The target is a recombinase family protein from Alphaproteobacteria.

Target sequence: MIIGVARTSTLEQVAGLEAQVRQLEEYGCERVYQEQVSSVGERVKLEEALGSLRADDKLVVTKLDRLARSVQHLGQIIDRVNSAGASLVILDMGGTAVDTSNATGKLILNVMSSVSQFEREMMLERQT

Starting minibinder: GEEEEEEEGESAEERELKRILRHVLRWLMRLMRKQMPPLKRMIAELEEELEDDDDDDEEEEEEELEELKMDLKRYKQMMDQFEKMVEALQ

Predicted structure:
């Protein structure tokens, strides 16, 4: 299944959310989870989308900014996508689409995972 | 100029990959940079609380301050490494 996620902040216009939904539908998303949440609000729809992932599914966002709010959050999302056996698609990564099911996308995924692991290790050293 | 310099010896696929990698690294740097102003503020506030006084929890505050400074230093180091990687990707 191809599953889209759309998000705007409560400070953005609803038209931006509608534009994301259209882009996701044009790509071929069969289901689109959408939400309008503050930068600190719970990502209820994102959690539903992640919980619905099965093997060979694709989780699709228009930009990375619509997926994760922090490096730590990004790492948690990547872990869940990988654990489900799914792949991540970003429609606009500097002017081109990236799909983590192919070689280029896997390289990008590894870079992001490495940074999230670095931040996690830094936080663990802080606790003691 | 050598004809094997990056421009002549680089495929369209290699240029696209470099562009994507630079984009991701810069995006990650923006996320990390957002953590620095709140951290700097916490450091400044704790330094102000550690002025000379008779508070019994001074040692705990000094330890917390050092931890916050270490976090800030690590963010700066990581961003410096990413800038070097972006430059290497040209």
């Amino acid at each position: 299944m191809i599953i889209g996620v759309a998000r705007t902040s409560t400070l953005e216009q609803v038209a931006g959310l509608e534009a994301q939904v259209r882009q996701l539908e044009e790509y071929g998303c069969e289901r689109v989870y959408q939400e309008q949440v503050s930068s600190v609000g719970e990502r209820v729809k994102l959690e539903e989308a992640l919980g619905s992932l099965r093997a060979d599914d694709k989780l699709v966002v228009t930009k990375l900014d619509r997926l994760a709010r922090s490096v730590q959050h990004l790492g948690q999302i990547i872990d869940r996508v990988n654990s489900a056996g799914a792949s991540l698609v970003i429609l606009d990564m500097g002017g081109t689409a990236v799909d983590t099911s192919n070689a280029t996308g896997k390289l990008i995924l590894n870079v992001m995972s490495s940074v999230s692991q670095f931040e996690r290790e830094m936080m663990l050293e802080r606790q003691t | 100029g050598e004809e094997e310099e990056e421009e002549e010896g680089e495929s369209a696929e290699e240029r696209e990959l470099k562009r994507i990698l630079r984009h991701v690294l810069r995006w990650l740097m923006r996320l990390m940079r957002k953590q620095m102003p709140p951290l700097k503020r916490m450091i400044a506030e704790l330094e102000e609380e550690l002025e000379d006084d008779d508070d019994d929890d001074e040692e705990e505050e000094e330890e917390e301050l050092e931890e916050l400074k270490m976090d800030l230093k690590r963010y700066k180091q990581m961003m410096d490494q990413f800038e070097k990687m972006v430059e290497a990707l040209q």

Nothing here is measured: every structure and outcome comes from computational prediction.

The first candidate, p.Leu21Asn/p.Leu31Met/p.Phe82Gln, comes out behind the starting design in the prediction. Two of the substitutions make hydrophobic helix positions polar, which may remove useful packing surface. Neither design settles into a reliable pose, though, so contacts cannot explain the result.

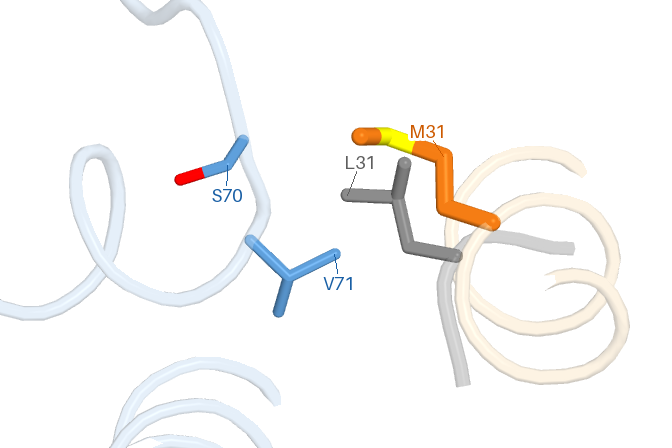
Close-up of p.Leu31Met near target Ser70 and Val71, with the old binder laid onto the new pose, the old side chain gray, the new one orange and target residues blue. In every panel, a dashed line is a polar contact in that particular model; the text follows the consensus of the predictions, so the two can differ.

Again from the start, p.Leu21Tyr/p.Arg74Glu gives a predicted loss. It puts a bulky ring on helix 1 and reverses a charge on helix 2, but the placement remains too uncertain to blame either.

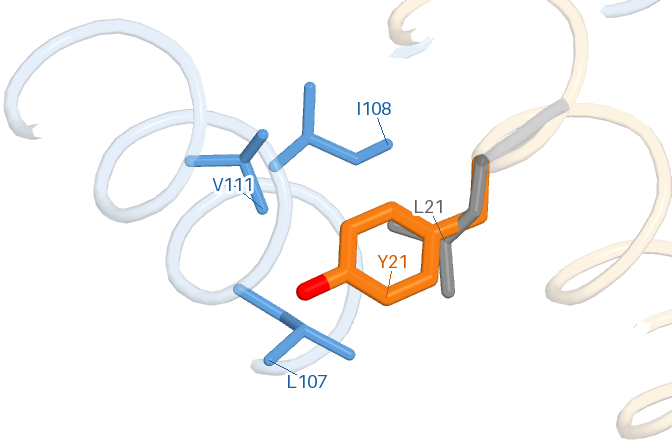
Close-up of p.Leu21Tyr with target Leu107, Ile108 and Val111.

With p.Ile20Gln/p.Met78Phe, the design comes out ahead in the prediction and becomes the best design so far. A credible pose appears. Gln20, on helix 1, rests against target Met93 and Val98 and hydrogen-bonds to Thr96 and the Ala97 backbone, which isoleucine's side chain cannot do. On helix 2, Phe78 lies against target Val115 and Phe118. Both suit their surroundings, and either could drive the gain.

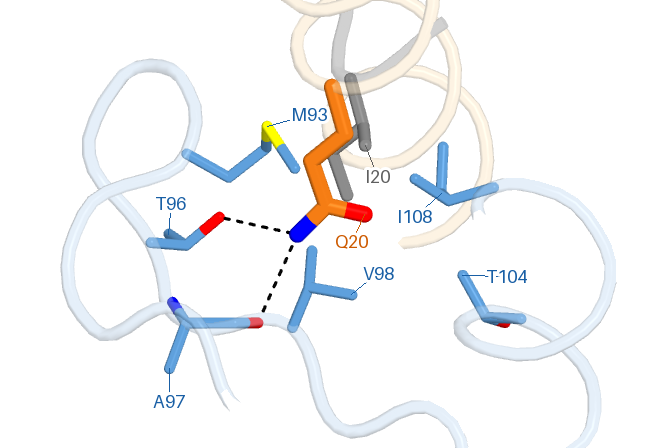
Close-up of p.Ile20Gln with target Met93, Thr96, Ala97 and Val98.

Adding p.Gln35Asp/p.Asp56Gly/p.Glu67Arg/p.Asp71Val brings a predicted gain, and all four carry forward. Binder position 71 trades a salt bridge with target Arg126 for packing on Met123, while binder Leu68 and Met70 reach target Met123 and Met122. Asp35, which as glutamine only grazed target Glu119, hydrogen-bonds to the backbone of target Val71. Arg67 makes only glancing contacts, and Gly56 sits in a loop without lasting ones. Better hydrophobic cover of the methionines is a plausible reason.

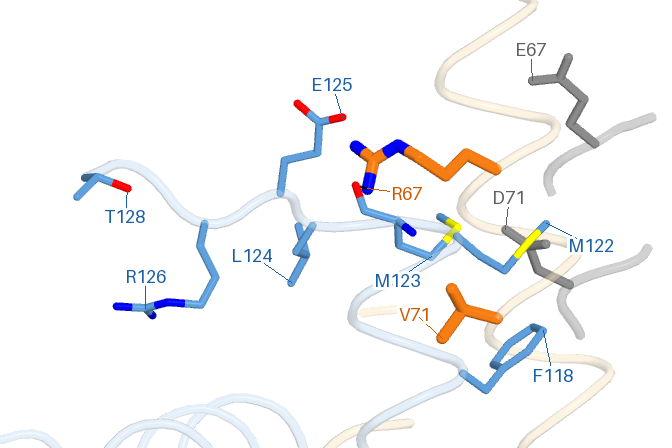
Close-up of p.Asp71Val and p.Glu67Arg with target Met122, Met123, Leu124 and Arg126.

The single substitution p.Leu68Val leaves the prediction about level and is not kept. The shorter side chain on helix 2 no longer reaches target Met123, so that contact seems dispensable.

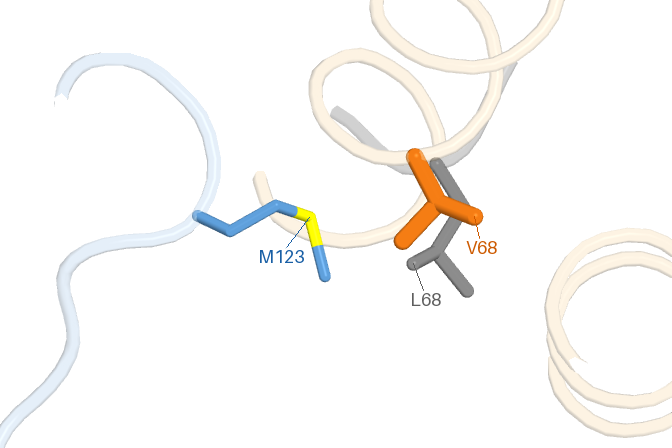
Close-up of p.Leu68Val with target Met123.

Next is p.Leu31His/p.Glu64Arg/p.Arg74Lys, a predicted gain and the new best design so far. Leu31, on helix 1, lay against target Arg69 and Ser70; histidine keeps the Ser70 contact and hydrogen-bonds to the Arg69 backbone, a sensible match for a polar loop. On helix 2, position 64 goes from no stable contact to packing and backbone hydrogen bonding at target Thr128. Lys74 adds target Met122 to the Phe118 contact that arginine had. The credit cannot be divided among them.

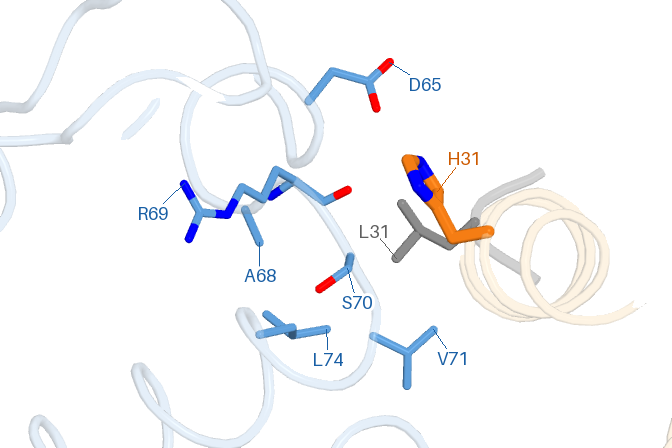
Close-up of p.Leu31His with target Arg69, Ser70 and Val71.

On its own, p.Leu21Val falls behind in the prediction, so leucine stays. Both side chains touch target Ile108, but valine is shorter and less favorable in a helix, and may fit this hydrophobic patch less well. Binder Arg64 also loses its hydrogen bond to target Thr128.

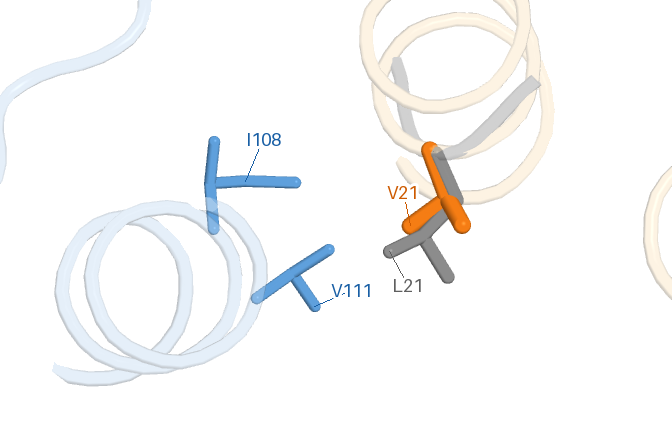
Close-up of p.Leu21Val with target Ile108 and Val111.

For p.His31Thr/p.Leu68Met, the predicted loss is large, and the pair is dropped. His31 held the target's Arg69 backbone and Ser70, and binder Leu68 now lay against target Arg126; afterwards there is no dependable pose. Since position 68 tolerated valine, the histidine's removal is the likelier cause, though it is not tested alone.

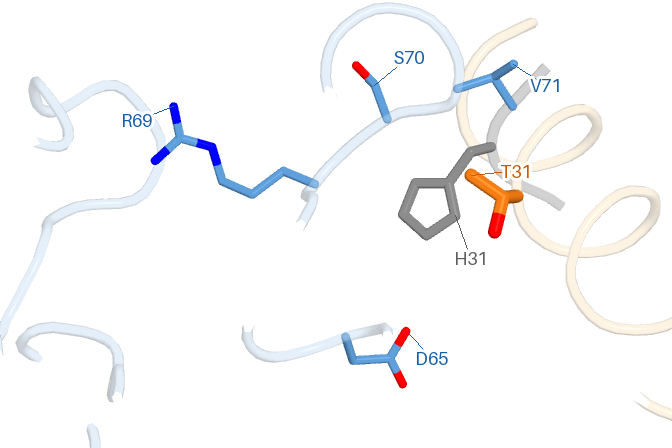
Close-up of p.His31Thr with target Asp65, Arg69, Ser70 and Val71.

The candidate p.Met32Leu comes out ahead in the prediction and becomes the best design so far. On helix 1, methionine touched target Val71 and Phe118; leucine sits against Phe118 and Glu119. Binder Leu28 gains target Met112 and binder Tyr75 gains Phe118, although some hydrogen bonds elsewhere disappear. The less flexible leucine may seat the hydrophobic center more snugly.

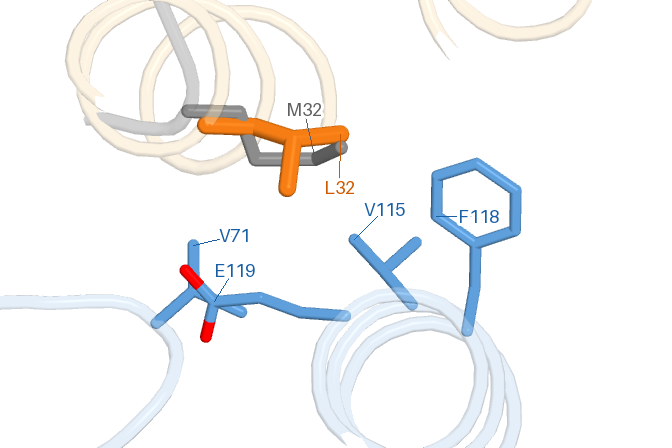
Close-up of p.Met32Leu with target Val71, Phe118 and Glu119.

Combining p.Ser11Thr/p.Glu16Lys/p.Met42Glu/p.Arg67Gln produces a large predicted loss, and none is kept. Arg67, on helix 2, had come to pack on target Thr128 and hydrogen-bond to its backbone, whereas the shorter glutamine holds nothing steadily. Binder Leu32 also loses target Phe118 and Glu119. Lys16 touches target Thr96 as glutamate did, and Thr11 and Glu42 have no lasting contact. Arg67 is a reasonable suspect, but only one of four.

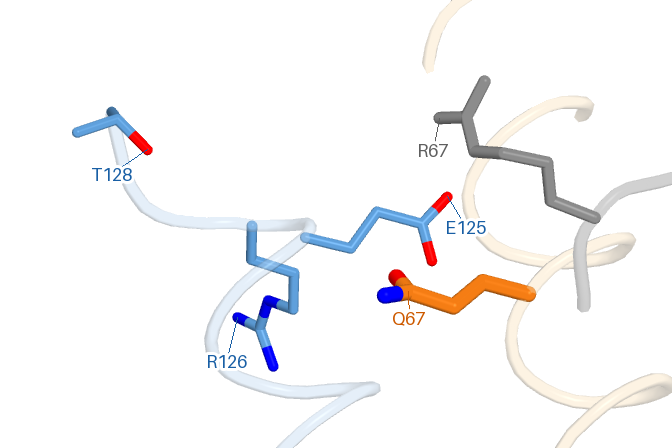
Close-up of p.Arg67Gln with target Glu125, Arg126 and Thr128.

The prediction hardly moves with p.Leu39Asn/p.Phe78Ser, and the best design so far stands. Asn39, on helix 1, touches target Arg126 as leucine did. Ser78 keeps target Phe118 but gives up Val115, which binder Leu32 picks up. That compensation may be why the ring can be spared here.

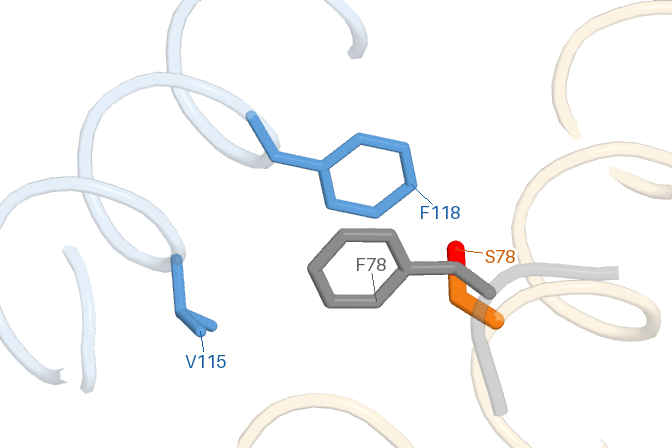
Close-up of p.Phe78Ser with target Val115 and Phe118.

A predicted gain follows from p.Met42Glu/p.Glu87Asp, and both substitutions are retained. On helix 1, Met42 only brushed target Arg126, whereas glutamate forms a salt bridge with it. Position 87 has no stable contact either way, so the charge pair is the likely source. Glu42 formed no such bridge in the earlier four-way candidate, suggesting that it depends on the surrounding interface.

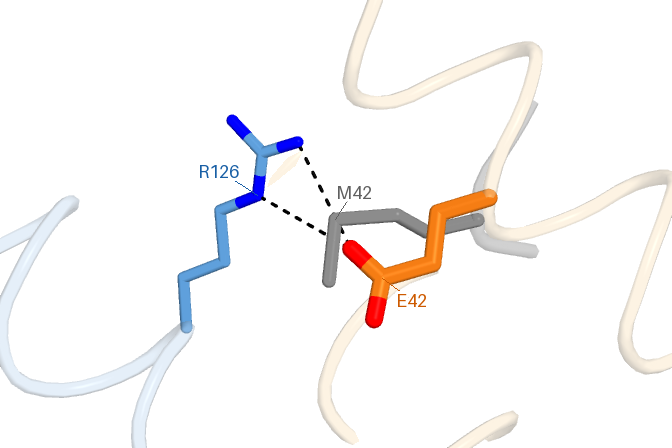
Close-up of p.Met42Glu with target Arg126.

The pair p.Pro38Glu/p.Tyr75Phe lands behind in the prediction and is set aside. Glu38, on helix 1, packs against target Arg126, which proline scarcely reached. Phe75, on helix 2, keeps tyrosine's contacts with target Phe118 and Met122 and adds Met123. Nothing local explains the loss, but binder Leu28 slips off target Val111 and Met112, which may matter more.

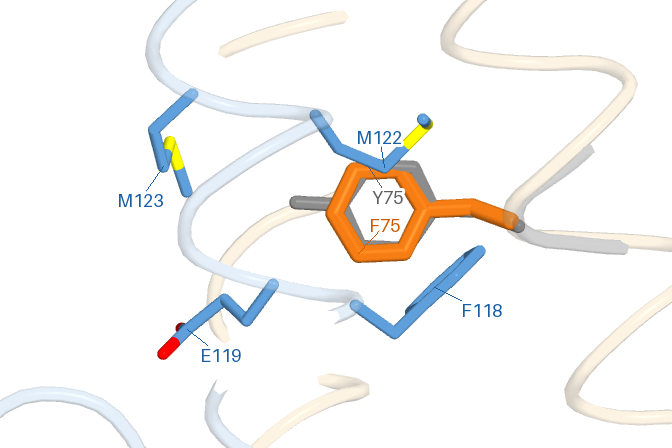
Close-up of p.Tyr75Phe with target Phe118, Met122 and Met123.

With p.Arg19Ser/p.Leu28Phe/p.Leu68Tyr, the design comes out far behind in the prediction, so these are discarded. Leu28, midway along helix 1, fitted against target Val111, Met112 and Val115. Phenylalanine leaves Val111 and reaches target Val71 and Leu74, while binder Val24, His31 and Leu32 lose contacts, as though the ring pushes the helix out of place. New hydrogen bonds from Ser19 and Tyr68 to the backbones of target Gly94 and Arg126 do not make up for it.

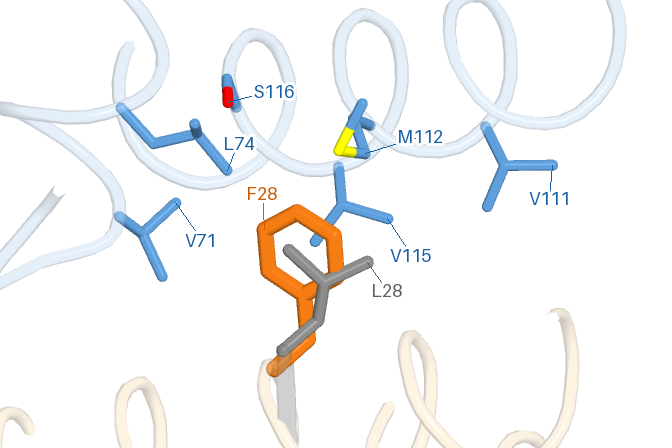
Close-up of p.Leu28Phe with target Val71, Leu74, Val111, Met112 and Val115.

There is no real predicted change for p.His23Ser/p.Leu68Glu, which is not adopted. Ser23, on helix 1, still touches target Met93 and replaces packing on Gly94 with a backbone hydrogen bond. Binder Glu68 adds a salt bridge to target Arg126, but Arg67 loses its hydrogen bond to the target's Glu125 backbone. These may cancel, or Arg126 may be adequately paired already.

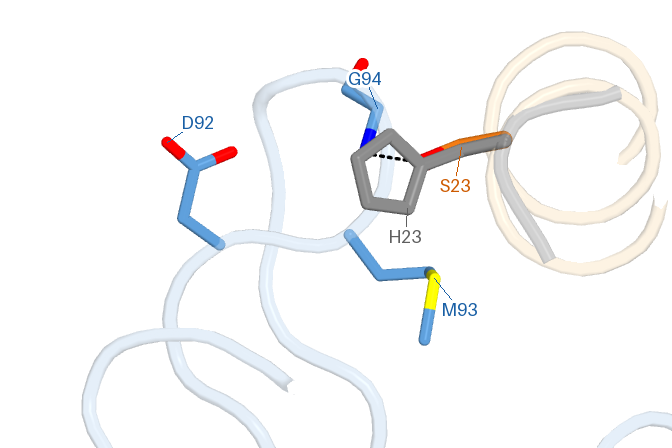
Close-up of p.His23Ser with target Asp92, Met93 and Gly94.

The candidate p.Glu16Ile/p.Trp27Tyr/p.Glu42Lys shows a large predicted loss and is not kept. Trp27, on helix 1, spanned target Leu64, Ala68, Ser70 and Leu74 and hydrogen-bonded to Asp65; the smaller tyrosine only packs on Leu64 and Asp65. Lys42 loses the salt bridge to target Arg126 and carries the same charge as that residue. Ile16 still touches target Thr96, so the other two substitutions look more responsible.

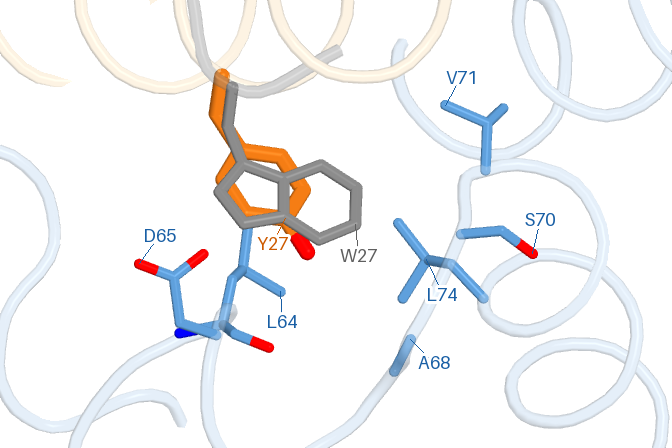
Close-up of p.Trp27Tyr with target Leu64, Asp65, Ala68, Ser70 and Leu74.

The best design overall is the one completed by p.Met42Glu/p.Glu87Asp, far ahead of the start in the prediction and with a confidently modelled interface.

Final sequence: GEEEEEEEGESAEERELKRQLRHVLRWLMRHLRKDMPPLKREIAELEEELEDDDDGDEEEEEERLERLKMVLKKYKQFMDQFEKMVDALQ

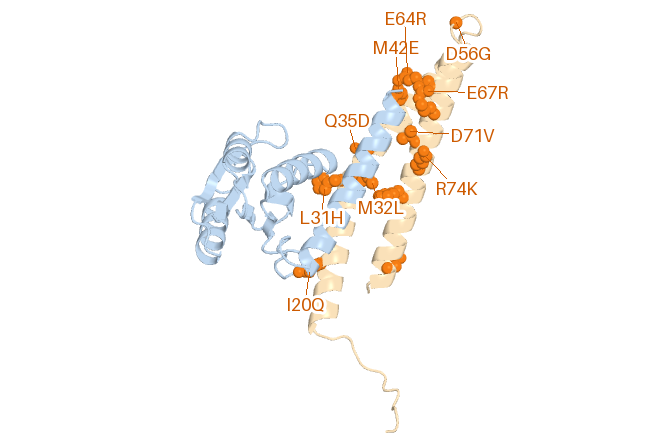
The final complex, with the target pale blue, the binder pale orange and side chains that differ from the start as orange spheres.

The predictions favor an aliphatic face on helix 1, with binder Leu21, Val24, Leu28 and Leu32 covering the target helix from Ile108 to Phe118. The two leucine choices tested alone, at 21 over valine and at 32 over methionine, have the clearest support. On helix 2, binder Val71, Tyr75 and Phe78 extend the cover across target Val115, Phe118 and Met122, though position 78 tolerates serine in the one combination tried.

Along the target's loops, the favored side chains both pack and hydrogen-bond: Gln20 at target Thr96 and Ala97, and Trp27 at Leu64 and Asp65. His31 sits beside target Ser70, although its backbone hydrogen bond is absent from the final model. At the far end, the modelled interface pairs binder Glu42 with target Arg126, Lys74 with Glu125, and Arg67 with the backbone of Glu125 and Thr128. Position 68 accepts valine or glutamate without benefit.

The predictions argue against shrinking positions 21, 27, 31 or 67, placing an aromatic ring at 28, or putting a positive charge at 42. Except at 21, these warnings come from combined substitutions and remain inferences.